A binder for this site on the 2-deoxyribose-5-phosphate aldolase of Weissella hellenica faces a chemically mixed surface. Helix ends and loops place hydrocarbon side chains beside charged groups and exposed backbone, and any polar group that gives up water on binding needs a new partner in return. The binder considered here is a nanobody, numbered sequentially along its chain. All structures and binding outcomes described below come from computation, and none has been measured.

Target sequence: MDLNHFLEHTTLNRAASKQEVDQVVKEARDNHFYSVVVNSKWVSYVSKQLLLSPVKTICMITTDATNDKIIEVNEAIENGAEELSVLLNIDELKAGHYEIVYAEINALVATAHQAGTLLTVMIATDCLTDKEIVTASQIIADTNADCKKIKIIGNIQNTIEAETMIAIGAERVGANDSMAIIGKA

Starting nanobody: QVQLVESGGGPVEAGGSLRLSCAASGRTFSNYAMAWFRQAPGKEREFLSVLKGLFQPPSIADSVKGRFTMSRDPAKITVYLQMNGLKPEDTAVYYCAAMDRRSRAPPDDPSGYDDWGQGTQVTVSS

Structure prediction before any mutation:
Amino acid sequence: MDLNHFLEHTTLNRAASKQEVDQVVKEARDNHFYSVVVNSKWVSYVSKQLLLSPVKTICMITTDATNDKIIEVNEAIENGAEELSVLLNIDELKAGHYEIVYAEINALVATAHQAGTLLTVMIATDCLTDKEIVTASQIIADTNADCKKIKIIGNIQNTIEAETMIAIGAERVGANDSMAIIGKA
Amino acid sequence: QVQLVESGGGPVEAGGSLRLSCAASGRTFSNYAMAWFRQAPGKEREFLSVLKGLFQPPSIADSVKGRFTMSRDPAKITVYLQMNGLKPEDTAVYYCAAMDRRSRAPPDDPSGYDDWGQGTQVTVSS
């Protein structure tokens, strides 16, 4: 298994310096990670750094309301995002409003697909019970989202933990400590 | 898959200009990175330029930077290569190619491109 190709090297710190972002980009290029994941502030910059690299620029959509998410998706695409990642709406999931979760995901996917861009849903597993994770996974599977298996983000710190997540079904793993995961920290 | 058709090649005098077009058909075009390559007789295919996405600037190979520009019509599935200041060494068959945006291949590596046009001949006389 080439673990590096499953890793989405993530920096979402709103106060990150340019130097911190540059380091994340360099690490992803040097280690052939699948992607660099940033908030919308950094998309244009990172995209330009990766123009001749196979490493993907992914924007994590962080706004709350669906209409604001649609605006953010369109802005990220215009700034060079190659894929979009949205965090599952935990509040609506926990409230049992599954139709709202489903409808939001598909509205965002329709927006992304109209521009030829992929959209995947990320599960922050540290905020959910096992039952909620199963429910979320079933909802995502019924949407038009581009990831057929789940994507996870969490406190994954080493090769064994990452390989375990992949073995139980994660298609990709988002981590801000990807260098530790591959044993190069 | 996408089908690609190049046009706009032909003979031209040194110092002249040509504009190549690549029309795409088939699947949704916006899911692809689009590139121009050329192949002179007896040589390997040479990377010239790529548009990785609809709104990103093109990457242009150093050998032609300042003379060649690449563009895409955002409303159409067409990419262009504007070639200015042509030299005899620019004589080659010019190819348009498409690579799925989910590909893990480097954008300047021809082996990562699954869809190719037939090529259009550019001949620059001295």

In the starting complex, CDR2 lies against target L51, L52, I77 and E78, with binder K52 forming a salt bridge to target E82 and hydrogen bonds to the backbone of target L50, S53 and V55. In CDR3, the main chain at R101 and S103 hydrogen-bonds to target K56. Each trial alters the running best, initially this starting design.

In the first trial, the S59V mutation is predicted to boost affinity for the target. The CDR2 serine touches target L52, whereas valine reaches both L51 and L52. A branched hydrocarbon presumably suits these leucines better than a hydroxyl does. S59V is carried forward.

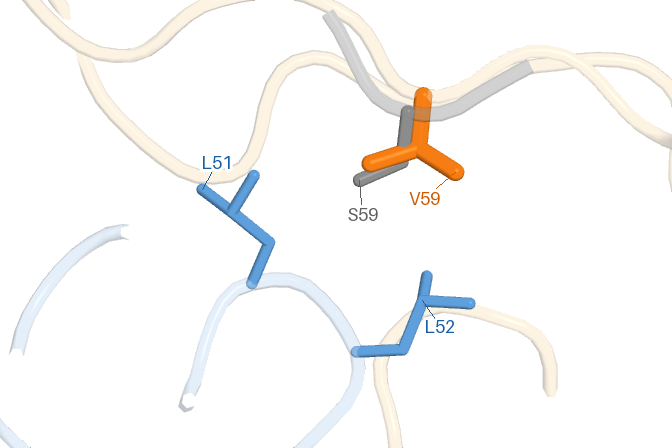
S59V beside target L51 and L52, with the old side chain in gray, the new one in orange and target residues in blue. Dashes in these pictures mark polar contacts in a single prediction; the text goes by what most predictions agree on, which may be fewer bonds.

With S30I, the modelled hold of the binder on the target is essentially unchanged. The CDR1 serine only grazes target G116, and isoleucine settles against it. Glycine has no side chain to bury, which may be why the closer contact earns nothing. Serine stays.

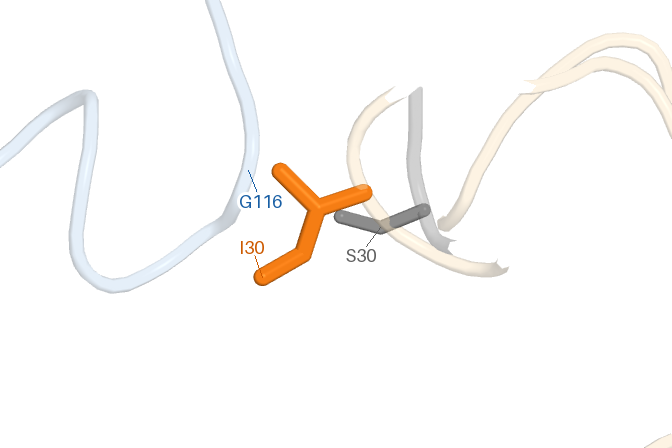
S30I beside target G116.

The R104W variant is predicted to bind far more tightly than the running best. In CDR3, arginine contacts only target H5, lying against it and hydrogen-bonding to its backbone. Tryptophan retains contact with H5, extends across target H32, Y34, P54, V55 and K56, and forms hydrogen bonds to the backbone of Y34 and P54. The broad, rigid indole appears to fill a recess that arginine leaves unused, outweighing the loss of the H5 hydrogen bond and of one between binder R101 and target G116. R104W joins S59V in the running best.

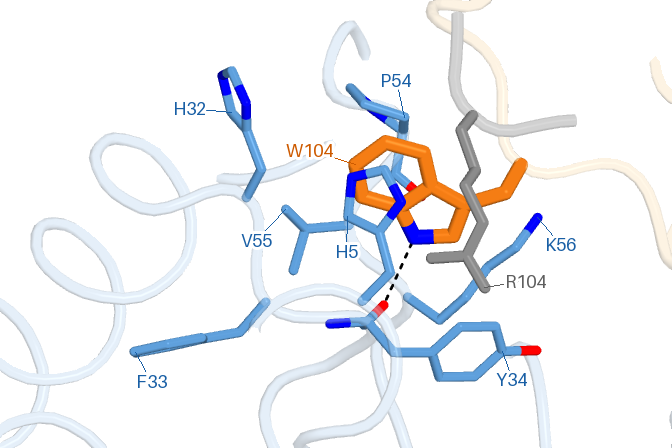
R104W among target H5, H32, Y34, P54, V55 and K56.

For the P106W variant, predicted binding probably persists unchanged. This CDR3 proline rests on target P54, and tryptophan adds S53. Binder K52 and R101 gain hydrogen bonds to the target backbone, but binder Q56 loses one, and W104 no longer touches target K56. These changes may cancel, and proline is retained.

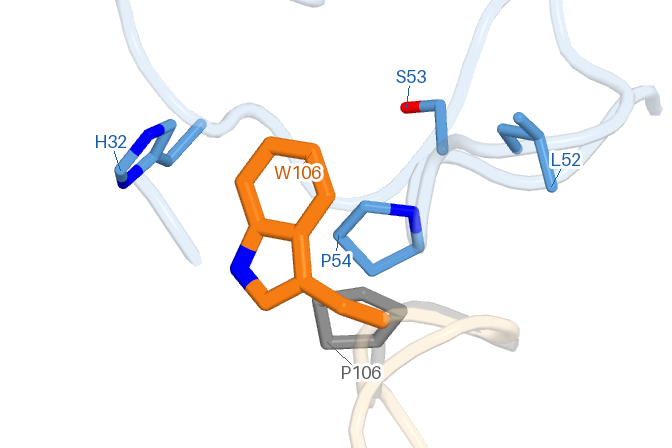
P106W near target S53 and P54.

The modelled complex suggests that R101L loosens binding relative to the running best. The main-chain hydrogen bond from this CDR3 position to target K56 survives, so the cost seems to lie elsewhere: binder W104 loses its hydrogen bonds to target Y34 and P54, and binder N31 leaves target G116. Leucine may alter how the loop sits, although its own contacts do not show how. Arginine stays.

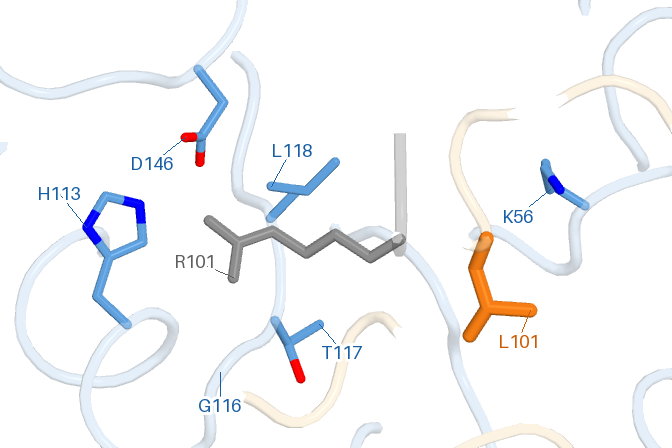
R101L near target K56, G116 and L118.

The Q56L mutation boosts predicted affinity. In CDR2, glutamine lies against target L51 and G80 and hydrogen-bonds to the G80 backbone. Leucine gives up that bond but keeps both packing partners and adds target S47, suggesting that nonpolar fit matters more here. Binder K52 also gains a hydrogen bond to the target V55 backbone, and binder R102 a salt bridge to target D146. Q56L is carried forward with S59V and R104W.

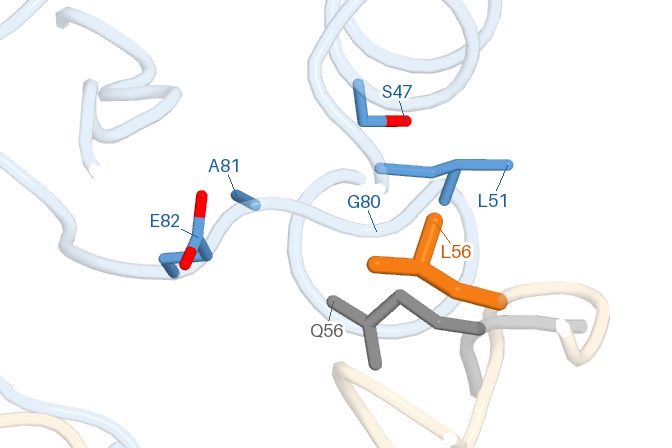
Q56L among target S47, L51 and G80.

With P106W, now tried in the presence of L56, the predicted hold on the target is again about the same. Tryptophan extends the proline's contact with target P54 to H32 and S53, while binder W104 once more loses target K56. The added bulk may gain surface at its neighbor's expense, and it is not adopted.

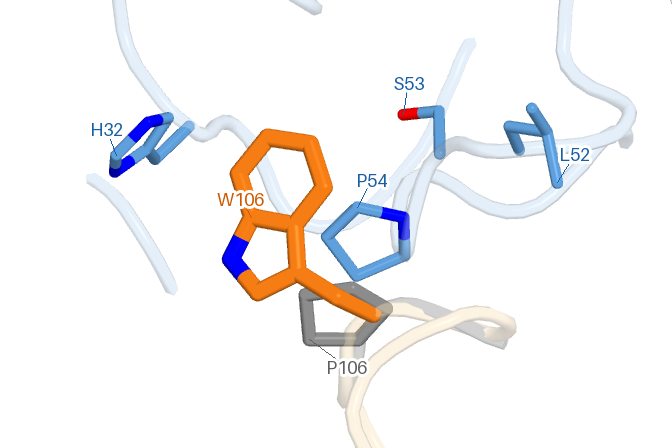
P106W near target H32, S53 and P54.

The L56E variant is expected to bind less tightly than the running best. Glutamate still touches target L51 and G80 but loses S47. Binder K52 exchanges one backbone partner for another, and the links from binder N31 to target G116 and binder R102 to target D146 disappear. A carboxylate is probably costly beside a leucine and near the acidic target E82. Leucine, favored over both polar residues seen here, remains.

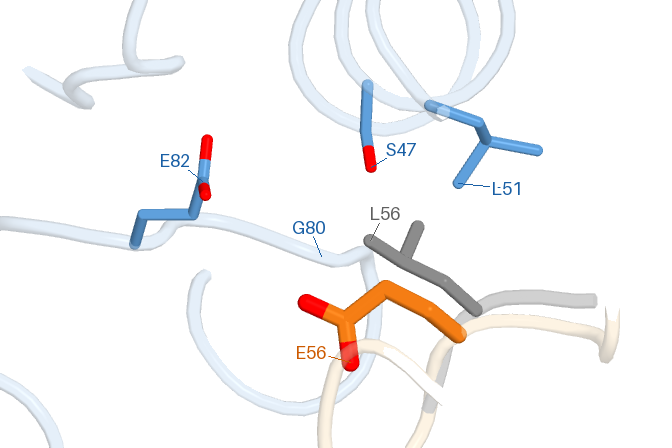
L56E near target S47, L51, G80 and E82.

For the F55I variant, computed binding deteriorates sharply. The CDR2 phenylalanine spans I77 and E78 on a target helix, but isoleucine reaches only E78. Binder P57 also loses target L51, and binder K52 its hydrogen bond to target V55. Since both side chains are hydrophobic, the ring's reach and flat shape are the likely requirement. Phenylalanine is kept.

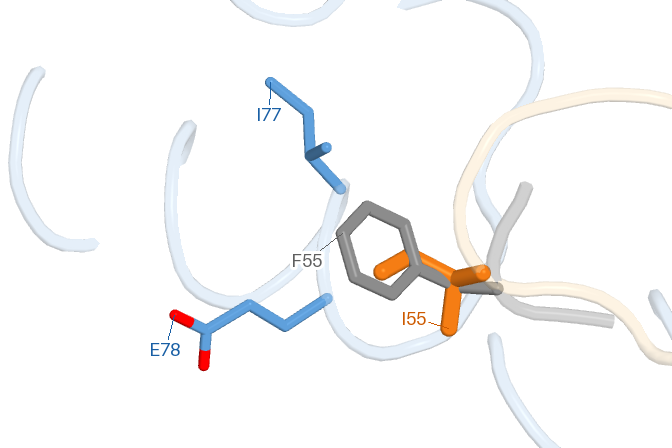
F55I against target I77 and E78.

The modelled complex suggests that R102K leaves binding about where it is. Like the CDR3 arginine, lysine lies against target L118, but it forms no salt bridge to target D146. The binder's N31 contact with G116 and K52 bond to V55 also lapse, so none of these interactions appears essential by itself. The running best keeps arginine.

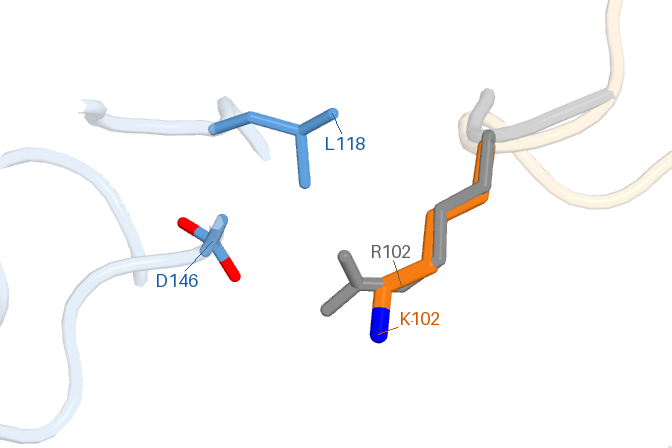
R102K near target L118 and D146.

The P57Q mutation severely compromises predicted affinity. Proline in CDR2 fits against target K48 and L51, whereas glutamine only brushes L51. Binder L56 loses target S47, and the N31 contact and the K52 bond to V55 go too. Proline plausibly supplies both a compact nonpolar surface and a backbone constraint that positions its neighbors. It stays in place.

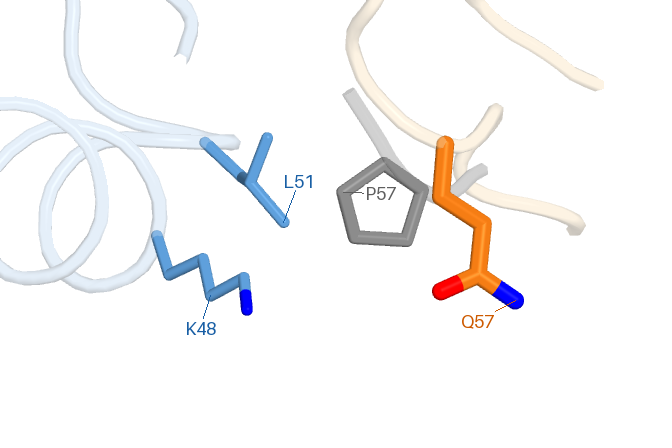
P57Q beside target K48 and L51.

With S103F, the modelled hold on the target loosens greatly. The CDR3 serine hydrogen-bonds through its main chain to target K56, while phenylalanine makes no consistent contact. Binder W104 loses its hydrogen bond to target P54, R102 its salt bridge, and N31 its contact. The ring probably cannot be accommodated without displacing the loop, and serine is retained.

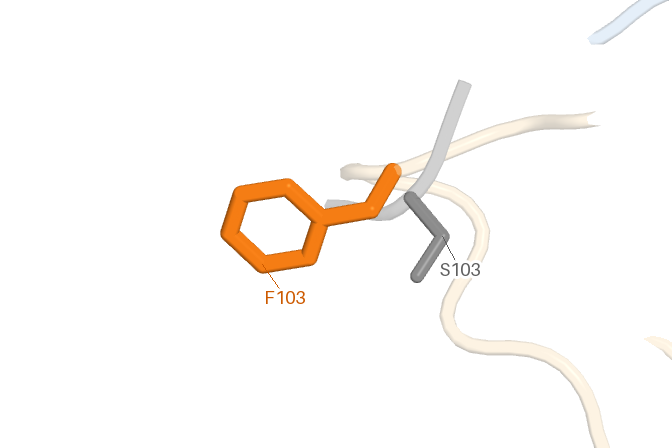
S103F, with the old binder laid onto the new pose and no target residue close enough to be drawn.

The W104S variant is predicted to bind less tightly than the running best. Serine merely skims target H5 and P54, abandoning the indole's extensive packing and its hydrogen bonds to the target backbone; the N31 contact and R102 salt bridge are lost as well. Together with the arginine comparison, this points to a need for a broad aromatic surface. Tryptophan remains.

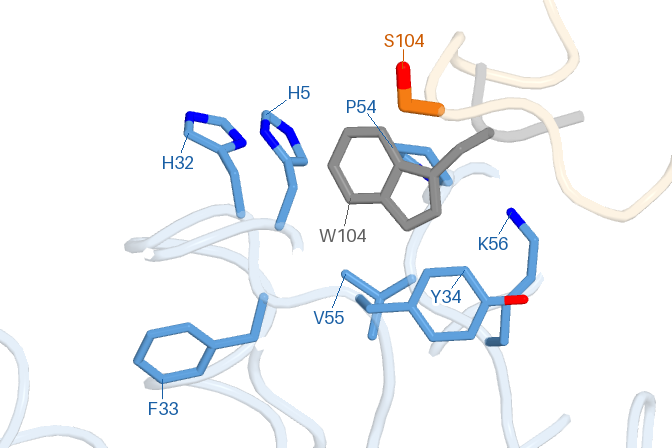
W104S among target H5, H32, Y34, P54, V55 and K56.

For the S30N variant, binding probably persists unchanged in the model. Serine sits at the fringe of target A115 and G116, and asparagine makes firmer contact with A115. As with isoleucine, closer approach brings no evident benefit, which suggests a peripheral position. The mutation is not kept.

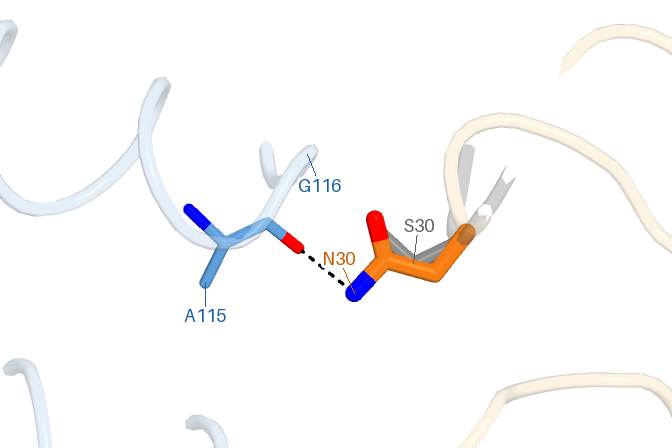
S30N beside target A115 and G116.

The modelled complex suggests that R101Q does not appreciably change binding. Glutamine preserves the main-chain hydrogen bond to target K56 and adds contact with L118, while binder K52 loses its bond to target V55. Positive charge thus seems dispensable at 101, and the earlier penalty may reflect leucine's branching or lack of polarity, though the backgrounds differ. Arginine is retained.

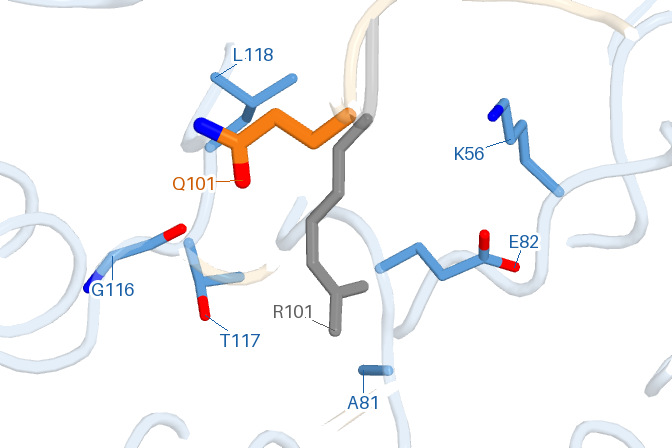
R101Q near target K56 and L118.

The best design overall is Q56L/S59V/R104W, which has a confidently modelled interface and is predicted to bind far better than the starting nanobody.

Final sequence: QVQLVESGGGPVEAGGSLRLSCAASGRTFSNYAMAWFRQAPGKEREFLSVLKGLFLPPVIADSVKGRFTMSRDPAKITVYLQMNGLKPEDTAVYYCAAMDRRSWAPPDDPSGYDDWGQGTQVTVSS

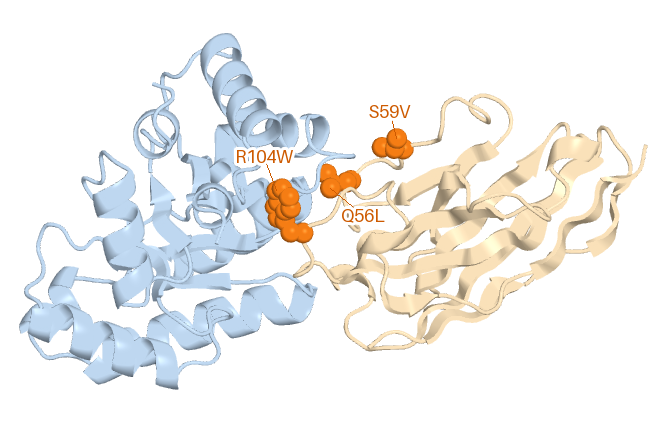
The final complex, with the target in pale blue, the binder in pale orange and side chains that differ from the start as orange spheres.

For this target, the predictions favor a binder anchored by both CDR2 and CDR3. CDR3 benefits most from tryptophan at 104, set among target H5, H32, Y34 and P54, and preceded by a small residue at 103 and a long polar one at 101, whose main chains engage target K56. In CDR2, the preference is for an aromatic ring at 55 against target I77 and E78, and for leucine at 56, proline at 57 and valine at 59 around target L51 and L52. Binder K52 supplies polar contacts alongside them, although it is never varied. Positions 30 and 106 tolerate larger residues without predicted gain, and 102 accepts lysine as well as arginine. The predictions argue against shrinking either aromatic anchor, placing a negative charge at 56, exchanging the proline at 57 for a flexible polar residue, or introducing leucine at 101 or bulk at 103.